The target is an excisionase family DNA binding domain-containing protein from Nocardioides.

Target sequence: MSDDSDWLTWPQAAELVGCPVTTIETYVRGGRLVRRSGQGRHDGSLQRKSVEEFAVWWREKTEGLERRRQGREKRRIRPPESEGWIQATEAAERLGCAHSDHVVYLARQGRFEARKVGVRWWVRENEVQAYAAERDQWVSWLKAAEIVGCSHETIRRAVAAGKIERRDVHRTRASLSLESVLGFKGQFGSRRK

Starting minibinder sequence: MSELERVAVEAKRAIEEFLKLYEDLLYRVKVYTRPDDGEVRIDVFAFMKEGAKIDYEELNKELFRFLDDFFRRKGLPDYFEMYLDLDPASFDQ

In silico complex, binder last:
Amino acid sequence: MSDDSDWLTWPQAAELVGCPVTTIETYVRGGRLVRRSGQGRHDGSLQRKSVEEFAVWWREKTEGLERRRQGREKRRIRPPESEGWIQATEAAERLGCAHSDHVVYLARQGRFEARKVGVRWWVRENEVQAYAAERDQWVSWLKAAEIVGCSHETIRRAVAAGKIERRDVHRTRASLSLESVLGFKGQFGSRRK
Amino acid sequence: MSELERVAVEAKRAIEEFLKLYEDLLYRVKVYTRPDDGEVRIDVFAFMKEGAKIDYEELNKELFRFLDDFFRRKGLPDYFEMYLDLDPASFDQ
Repeated sequence: MSDDSDWLTWPQAAELVGCPVTTIETYVRGGRLVRRSGQGRHDGSLQRKSVEEFAVWWREKTEGLERRRQGREKRRIRPPESEGWIQATEAAERLGCAHSDHVVYLARQGRFEARKVGVRWWVRENEVQAYAAERDQWVSWLKAAEIVGCSHETIRRAVAAGKIERRDVHRTRASLSLESVLGFKGQFGSRRK
Repeated sequence: MSELERVAVEAKRAIEEFLKLYEDLLYRVKVYTRPDDGEVRIDVFAFMKEGAKIDYEELNKELFRFLDDFFRRKGLPDYFEMYLDLDPASFDQ
């Protein structure tokens, strides 16, 4: 029988590393920590040496993050709200995102100028406004039906017939040109009269 | 709790279950749902395991088809908007 000290439970590994158990879960699932087959998180499934090697890697990774966090707190700089910055949470509300992480992703893709101050993300209000205005030129299929005053089936047929323009966007349902929907509404009403 | 709020919670659970098909390629999934403007807003963040490769366009299409079927079965066709982010750097520090 192997020495019990050669294998750790996930909570024991978390204690050795100095991280939350959820971090252990993340890296076991990610493959950086390897568990033995057939063992649960409470049955000593992680080899001590592997956990010790992970702890070195984790410490090096997190010491850099901790130094930056402490430096930011010592040099705390908040964008003045009067200078056209809003929090990512406010931007997410304005954009109808499910979560503010969506705004952070858009900022990292260069859609918004953004700054992280402490634990909070700030984005340029005018850029969020411009993005919203650009996005609002497109409506969902549900909204299109509501605007026209027709069934979803009628919208589907209009799109298939090319009477309503759709953009090639597979990430959202806001894919129909508002201008074309309004144009279809006018034609739809005329034919009914 | 409104019907749309209940469906949003159920959609979150359904997406999490769907993404178990990719559990050998993903180490974490974060799913957020929120009713807004008469629709359910859905943000999906999927984190790939080291060395895994997932075709974003294929996963996005499969997930969208799954959600389209889900909402149709609830009697709410087109009542959602979905965003998928694959391996979002903001969560992998």

All structures and outcomes here come from a computer model's prediction and assessment of the interface, and none has been checked by experiment.

## Tyr32 to Asn

What happens when Tyr32, in the binder's first strand, becomes Asn? The predicted effect is strongly negative. The tyrosine ring rests against target Ala98 and His99, whereas the variant cannot be placed on the target with any certainty. A small amide probably cannot cover that surface as the ring does. The starting sequence remains the working design.

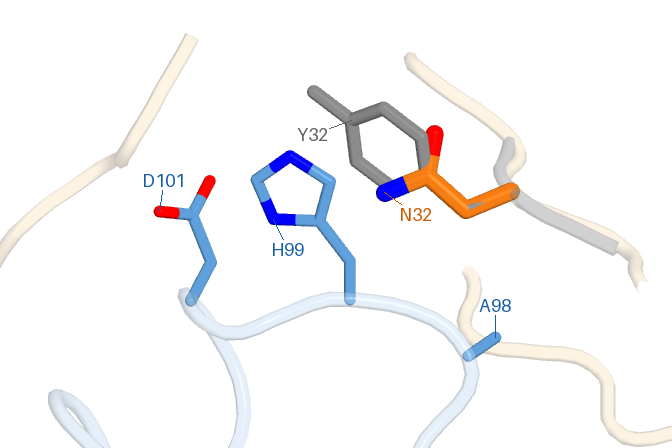
Tyr32 to Asn, laid onto the earlier pose near target Ala98, His99 and Asp101, with the old side chain gray, the new one orange and target residues blue. Throughout, dashed lines are the polar contacts of just the one model drawn; the text goes by what most predictions agree on, which may be fewer bonds.

## Tyr83 to Ser

How does Ser fare in place of Tyr83, in the binder's third strand? It underperforms badly in silico and is dropped. Tyr83 lies against target His102 and Tyr105, and with serine no reliable binding arrangement emerges. Both side chains carry a hydroxyl, so the likely loss is the ring and its reach.

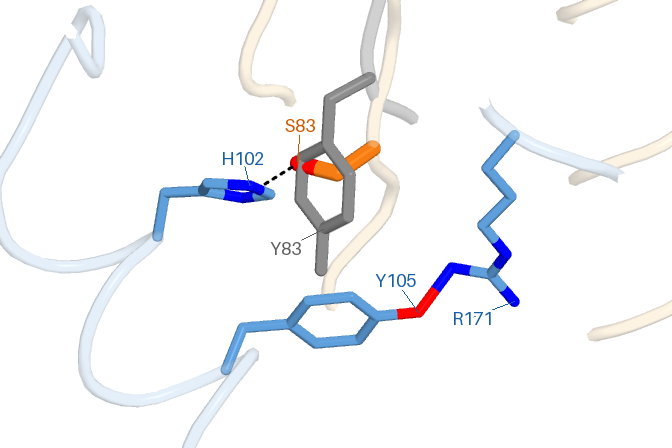
Tyr83 to Ser, with target His102, Tyr105 and Arg171.

## Asp85 to Phe

Further along that strand, what does Asp85 to Phe do? Predicted affinity rises sharply, and this variant becomes the working design. Aspartate meets only target Tyr105, while phenylalanine meets both Tyr105 and His102. These rings plausibly suit an aromatic neighbor better than a carboxylate, which is costly to shield from water. Elsewhere, binder Tyr83 gives up its contact with Tyr105, and binder Asp37 gains a salt bridge to target Lys143.

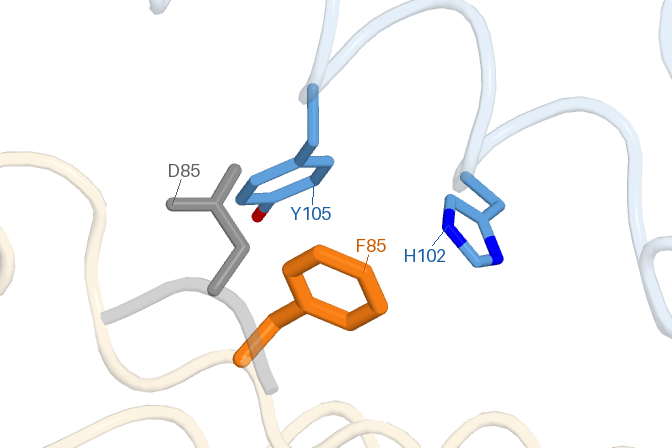
Asp85 to Phe, with target His102 and Tyr105.

## Arg34 to Lys

Does it matter if Arg34, in the binder's first strand, becomes Lys? The predicted effect is neutral, so Arg34 stays. Either residue donates a hydrogen bond to the backbone of target Cys97 and leans on Ala98, suggesting that both long, positive side chains can do this job.

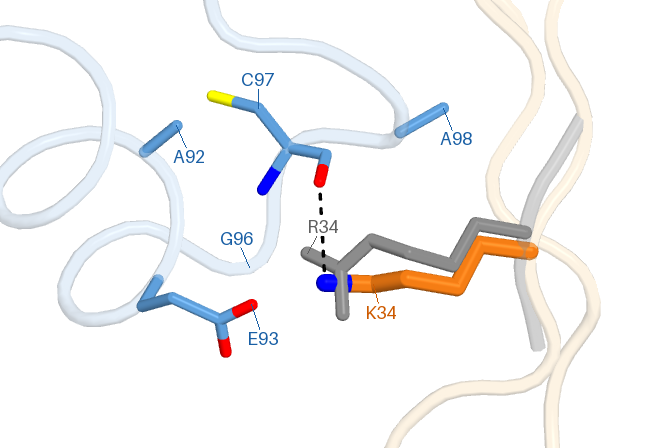
Arg34 to Lys, with target Glu93, Gly96, Cys97 and Ala98.

## Lys61 to Arg

What follows from Lys61 to Arg in the binder's second helix? The variant is level with the working design by the score and is not kept. Neither side chain touches the target consistently. Binder Phe64 picks up target Arg171 while binder Pro88 leaves target Tyr105, with no evident net effect.

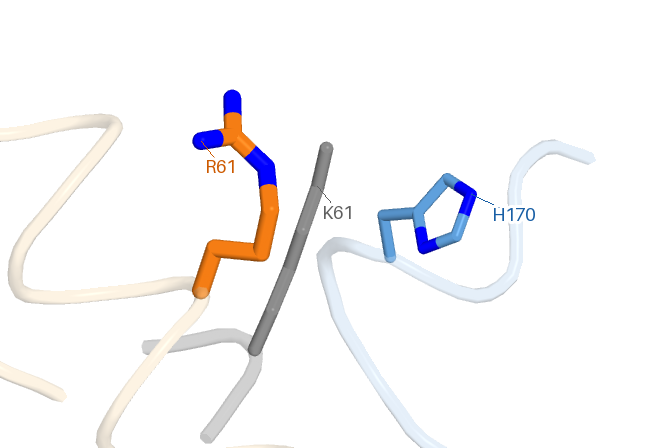
Lys61 to Arg, with target His170.

## Met82 to Ile

How does the binder's third strand respond to Met82 to Ile? Predicted affinity holds steady, and methionine stays. Met82 only grazes target Arg171 and Thr172, and isoleucine makes no lasting contact, so there seems to be little to lose.

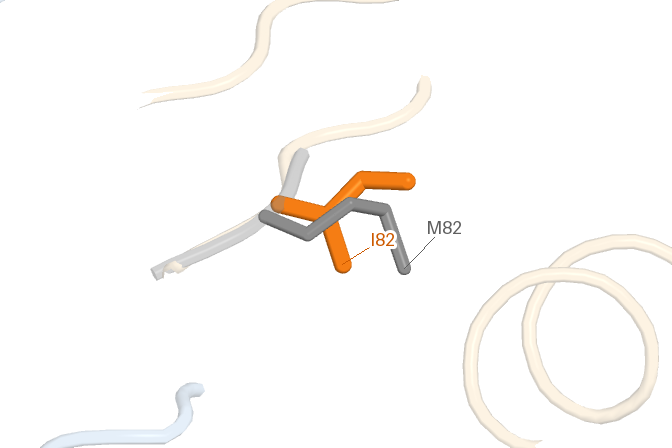
Met82 to Ile, with no target residue near enough to draw.

## Phe45 to Ile

What comes of Phe45 to Ile in the binder's second strand? The two perform alike in silico, and Phe45 remains. Isoleucine keeps the contacts with target Asp101 and Tyr105, so a nonpolar side chain without a ring appears sufficient. Asp101 also gains a salt bridge with binder Lys30 and a hydrogen bond with binder Tyr32, without an overall advantage.

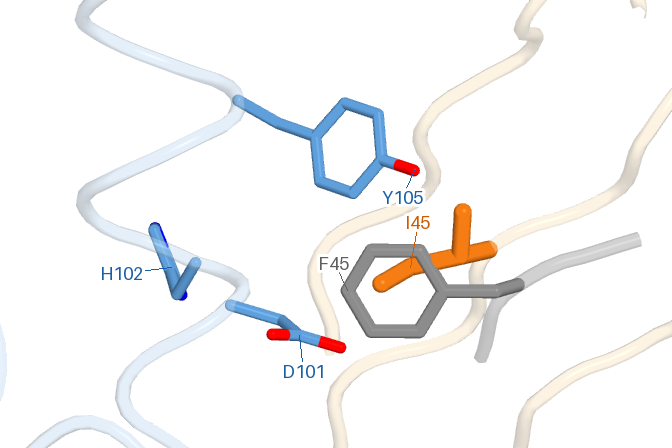
Phe45 to Ile, with target Asp101, His102 and Tyr105.

## Glu39 to Gly

In the same strand, what is the effect of Glu39 to Gly? Predicted affinity hardly moves, and the replacement is set aside. Glutamate hydrogen bonds to target Ser140 and sits against Leu142, which glycine merely brushes. The bridge from binder Asp37 to target Lys143 also disappears. New contacts may compensate, including a salt bridge from binder Asp68 to target Arg171.

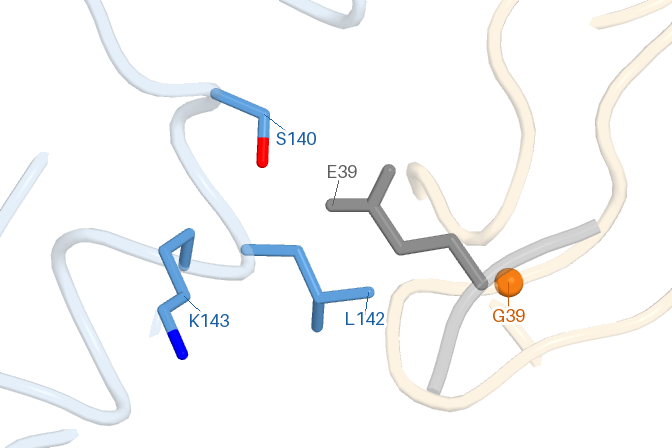
Glu39 to Gly, with target Ser140, Leu142 and Lys143.

## Asp78 to Glu

What if binder loop residue Asp78 is lengthened to Glu? The result is a tie by the score, and Asp78 stays. Aspartate touches target Trp141 and pairs with Arg156 and Arg173, while glutamate engages only Arg173. The retained charge may be enough, or gains such as a salt bridge from binder Glu57 to target Arg171 may offset the losses.

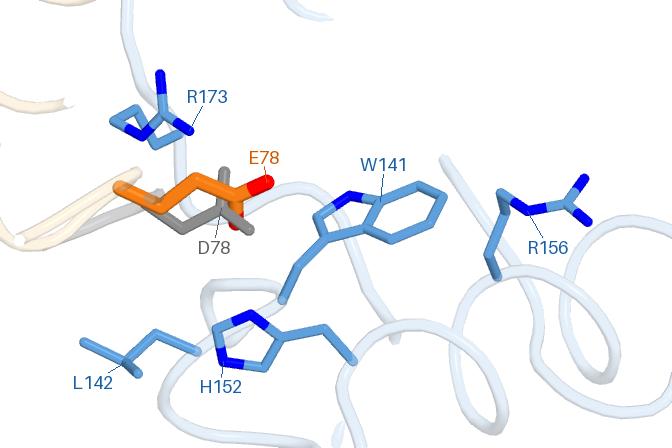
Asp78 to Glu, with target Trp141, Arg156 and Arg173.

## Tyr79 to Leu

How does Tyr79 to Leu, next in that loop, compare? It is inferior by the score and is dropped. Both side chains contact target Leu142, although a broad ring may fit it better. Binder Asp37 loses its bridge to target Lys143, but Glu39 to Gly loses it without penalty, so the contacts do not clearly explain this result.

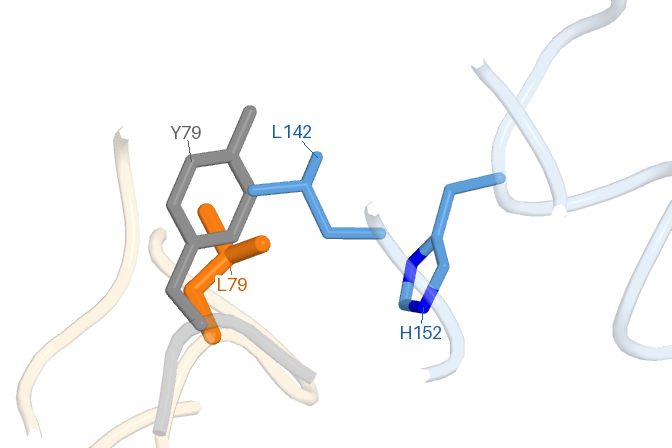
Tyr79 to Leu, with target Leu142 and His152.

## Glu57 to Ala

Does Glu57 to Ala, in the binder's second helix, change the prediction? Predicted affinity is essentially unchanged, and Glu57 stays. Neither residue has a persistent target partner in this comparison, which may explain the tolerance. Binder Tyr83 gains contact with target Arg173, while binder Asp78 loses its bridge to target Arg156.

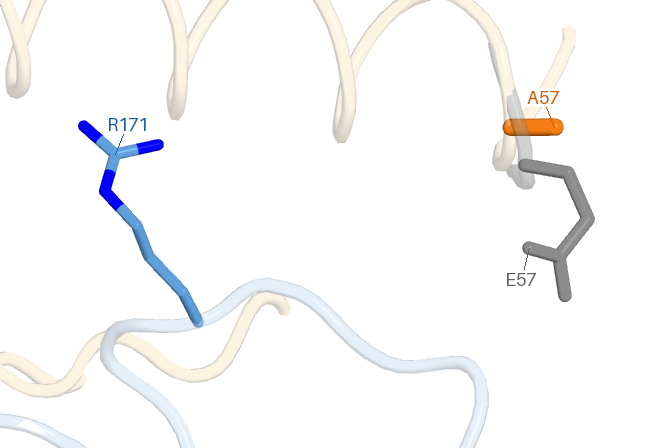
Glu57 to Ala, with target Arg171.

## Phe80 to Asp

What does Phe80 to Asp do in the binder's third strand? Predicted affinity falls steeply, so Phe80 stays. The ring lies against target Arg173, which aspartate scarcely reaches despite its complementary charge. Other contacts go too: binder Glu39 with target Leu142, binder Arg41 with the target Gly96 backbone, and binder Asp78 with target Arg156. These scattered losses suggest that the ring helps seat the whole binder.

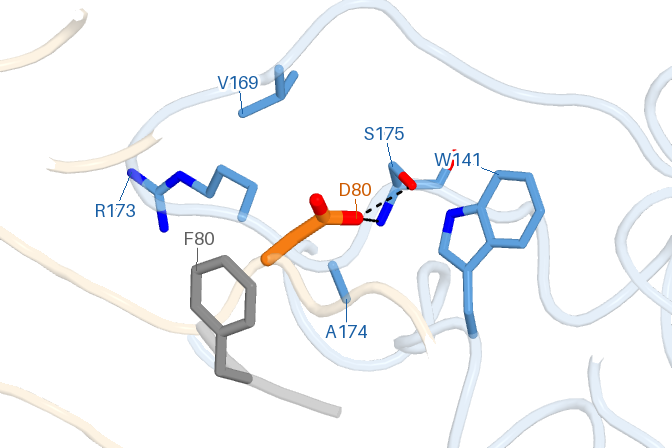
Phe80 to Asp, with the old binder laid onto the new pose near target Trp141, Arg173 and Ala174.

## Asp36 to Thr

How does Asp36 to Thr fare in the binder's first strand? It matches the working design in silico and is not kept. Both short side chains only skim target Gly96. Binder Asp37 and Glu39 lose contacts with target Lys143 and Leu142, respectively, at no apparent cost.

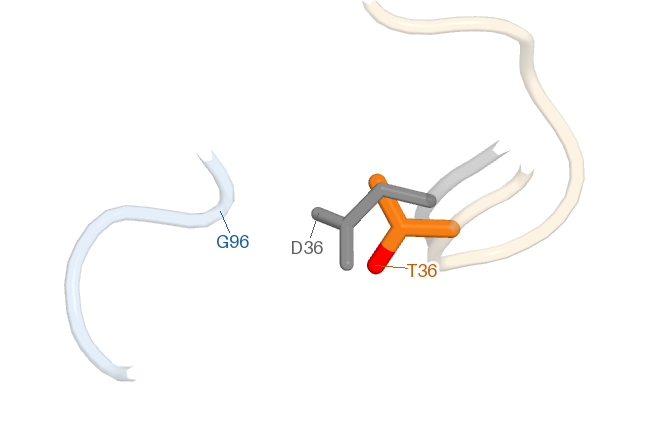
Asp36 to Thr, with target Gly96.

## Asp36 to Phe

What if binder Asp36 becomes Phe instead? The predicted effect is positive, and Phe36 joins Phe85 in the working design. The ring settles against target Gly96, which aspartate hardly meets, although binder Glu39 parts from target Leu142. Glycine leaves its backbone accessible to a flat ring. Since threonine also removes the charge and gains nothing, added contact is the likelier explanation.

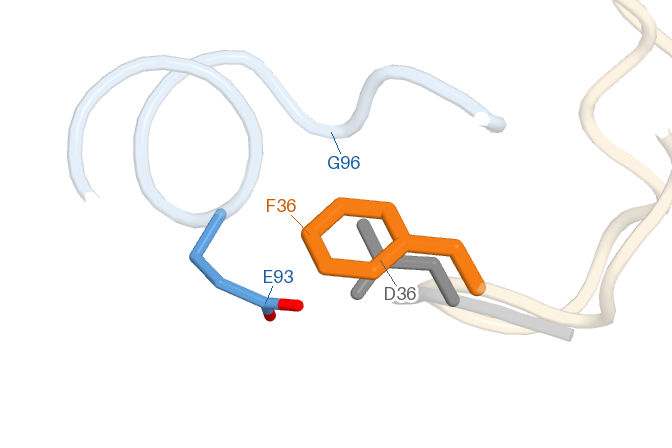
Asp36 to Phe, with target Glu93 and Gly96.

## Lys61 to Thr

Back in the binder's second helix, what does Lys61 to Thr do? The predicted effect is neutral, and lysine stays. Lys61 now rests against target His170, which threonine only brushes. Binder Met82 gains backbone hydrogen bonds with target Thr172, while binder Asn60, Phe64 and Phe80 lose contacts with the same target loop. That loop seems to accept several comparable arrangements.

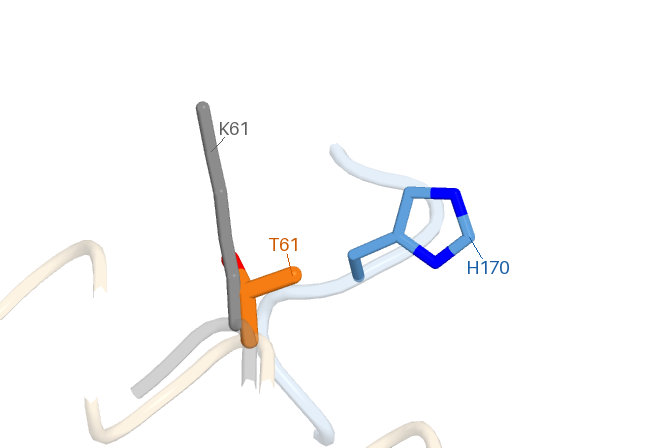
Lys61 to Thr, with target His170.

## Tyr27 to Asn

What happens with Tyr27 to Asn in the binder's first strand? The variant is about equal by the score and is set aside. Tyrosine contacts target Thr26 and Gly30, whereas asparagine has no regular partner, and binder Lys49 also leaves Gly30. This patch probably contributes little.

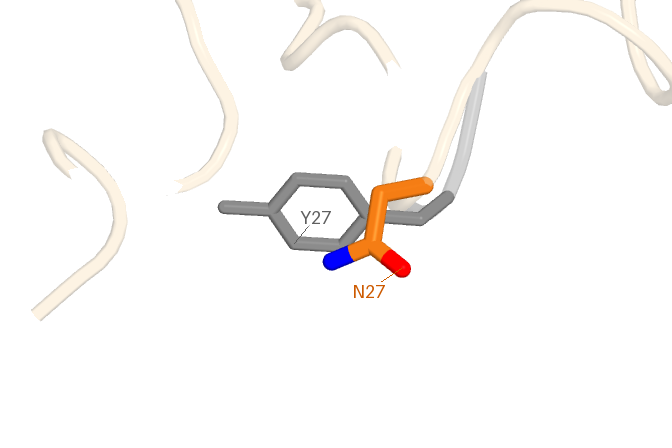
Tyr27 to Asn, with the old binder laid onto the new pose and no target residue near enough to draw.

## Asp87 to Val

How does Asp87 to Val perform in the binder's third strand? Predicted affinity stays about the same, and Asp87 remains. Either side chain touches target Tyr105, so nonpolar character alone appears to add little here. Other shifts may cancel: binder Phe47 gains Tyr105, for example, while binder Phe64 loses target Arg173.

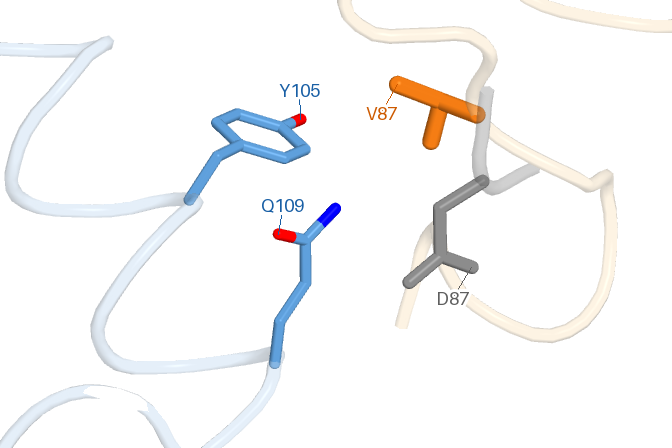
Asp87 to Val, with target Tyr105 and Gln109.

## Phe36 to Ser

What results when binder Phe36 becomes Ser? The variant underperforms in silico and is dropped. Serine makes only glancing contact with target Gly96, where the ring sat. Binder Asp37 and Lys49 also lose target Lys143 and Gly30, but each loss occurs in neutral variants too. With Asp, Thr and Ser all trailing Phe, side chain surface probably matters here.

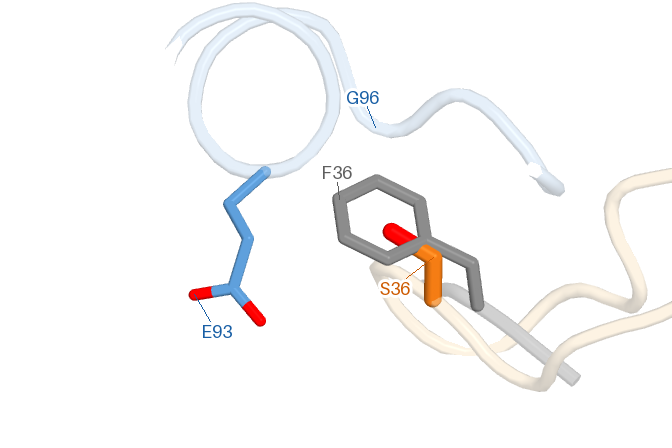
Phe36 to Ser, with target Glu93 and Gly96.

## What the target wants from a binder

The best design overall carries Asp85 to Phe and Asp36 to Phe. It is far superior to the start by the score, and its interface is predicted with confidence.

Final sequence: MSELERVAVEAKRAIEEFLKLYEDLLYRVKVYTRPFDGEVRIDVFAFMKEGAKIDYEELNKELFRFLDDFFRRKGLPDYFEMYLFLDPASFDQ

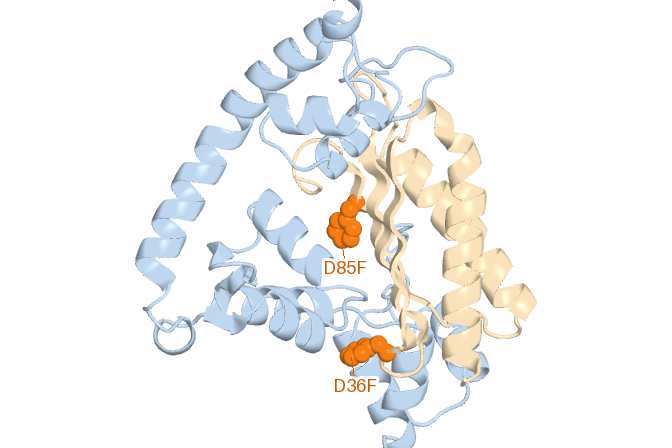
The final complex, with the target pale blue, the binder pale orange and side chains that differ from the start as orange spheres.

The predictions favor aromatic side chains at particular positions along the binder's strands. Binder Phe36 and Tyr32 cover the target loop from Gly96 to His99. Binder Tyr83 and Phe85 meet target His102, with Phe85 also reaching Tyr105. Binder Phe80 lies against target Arg173, and in the adjoining binder loop Tyr79 is preferred to leucine beside target Leu142.

Polar contacts accompany these rings. Binder position 34 accepts Arg or Lys for its hydrogen bond to target Cys97. Binder Asp43 hydrogen bonds to target His102 and the backbone of Ala98 and His99, though no variant tests its importance.

The predictions disfavor small polar or acidic residues in place of the rings at binder positions 32, 36, 80, 83 and 85, even where a target arginine offers an opposite charge. They are indifferent to the replacements tried at binder positions 27, 39, 45, 57, 61, 78, 82 and 87, and they favor keeping the key rings in place over preserving any of the salt bridges that come and go around them.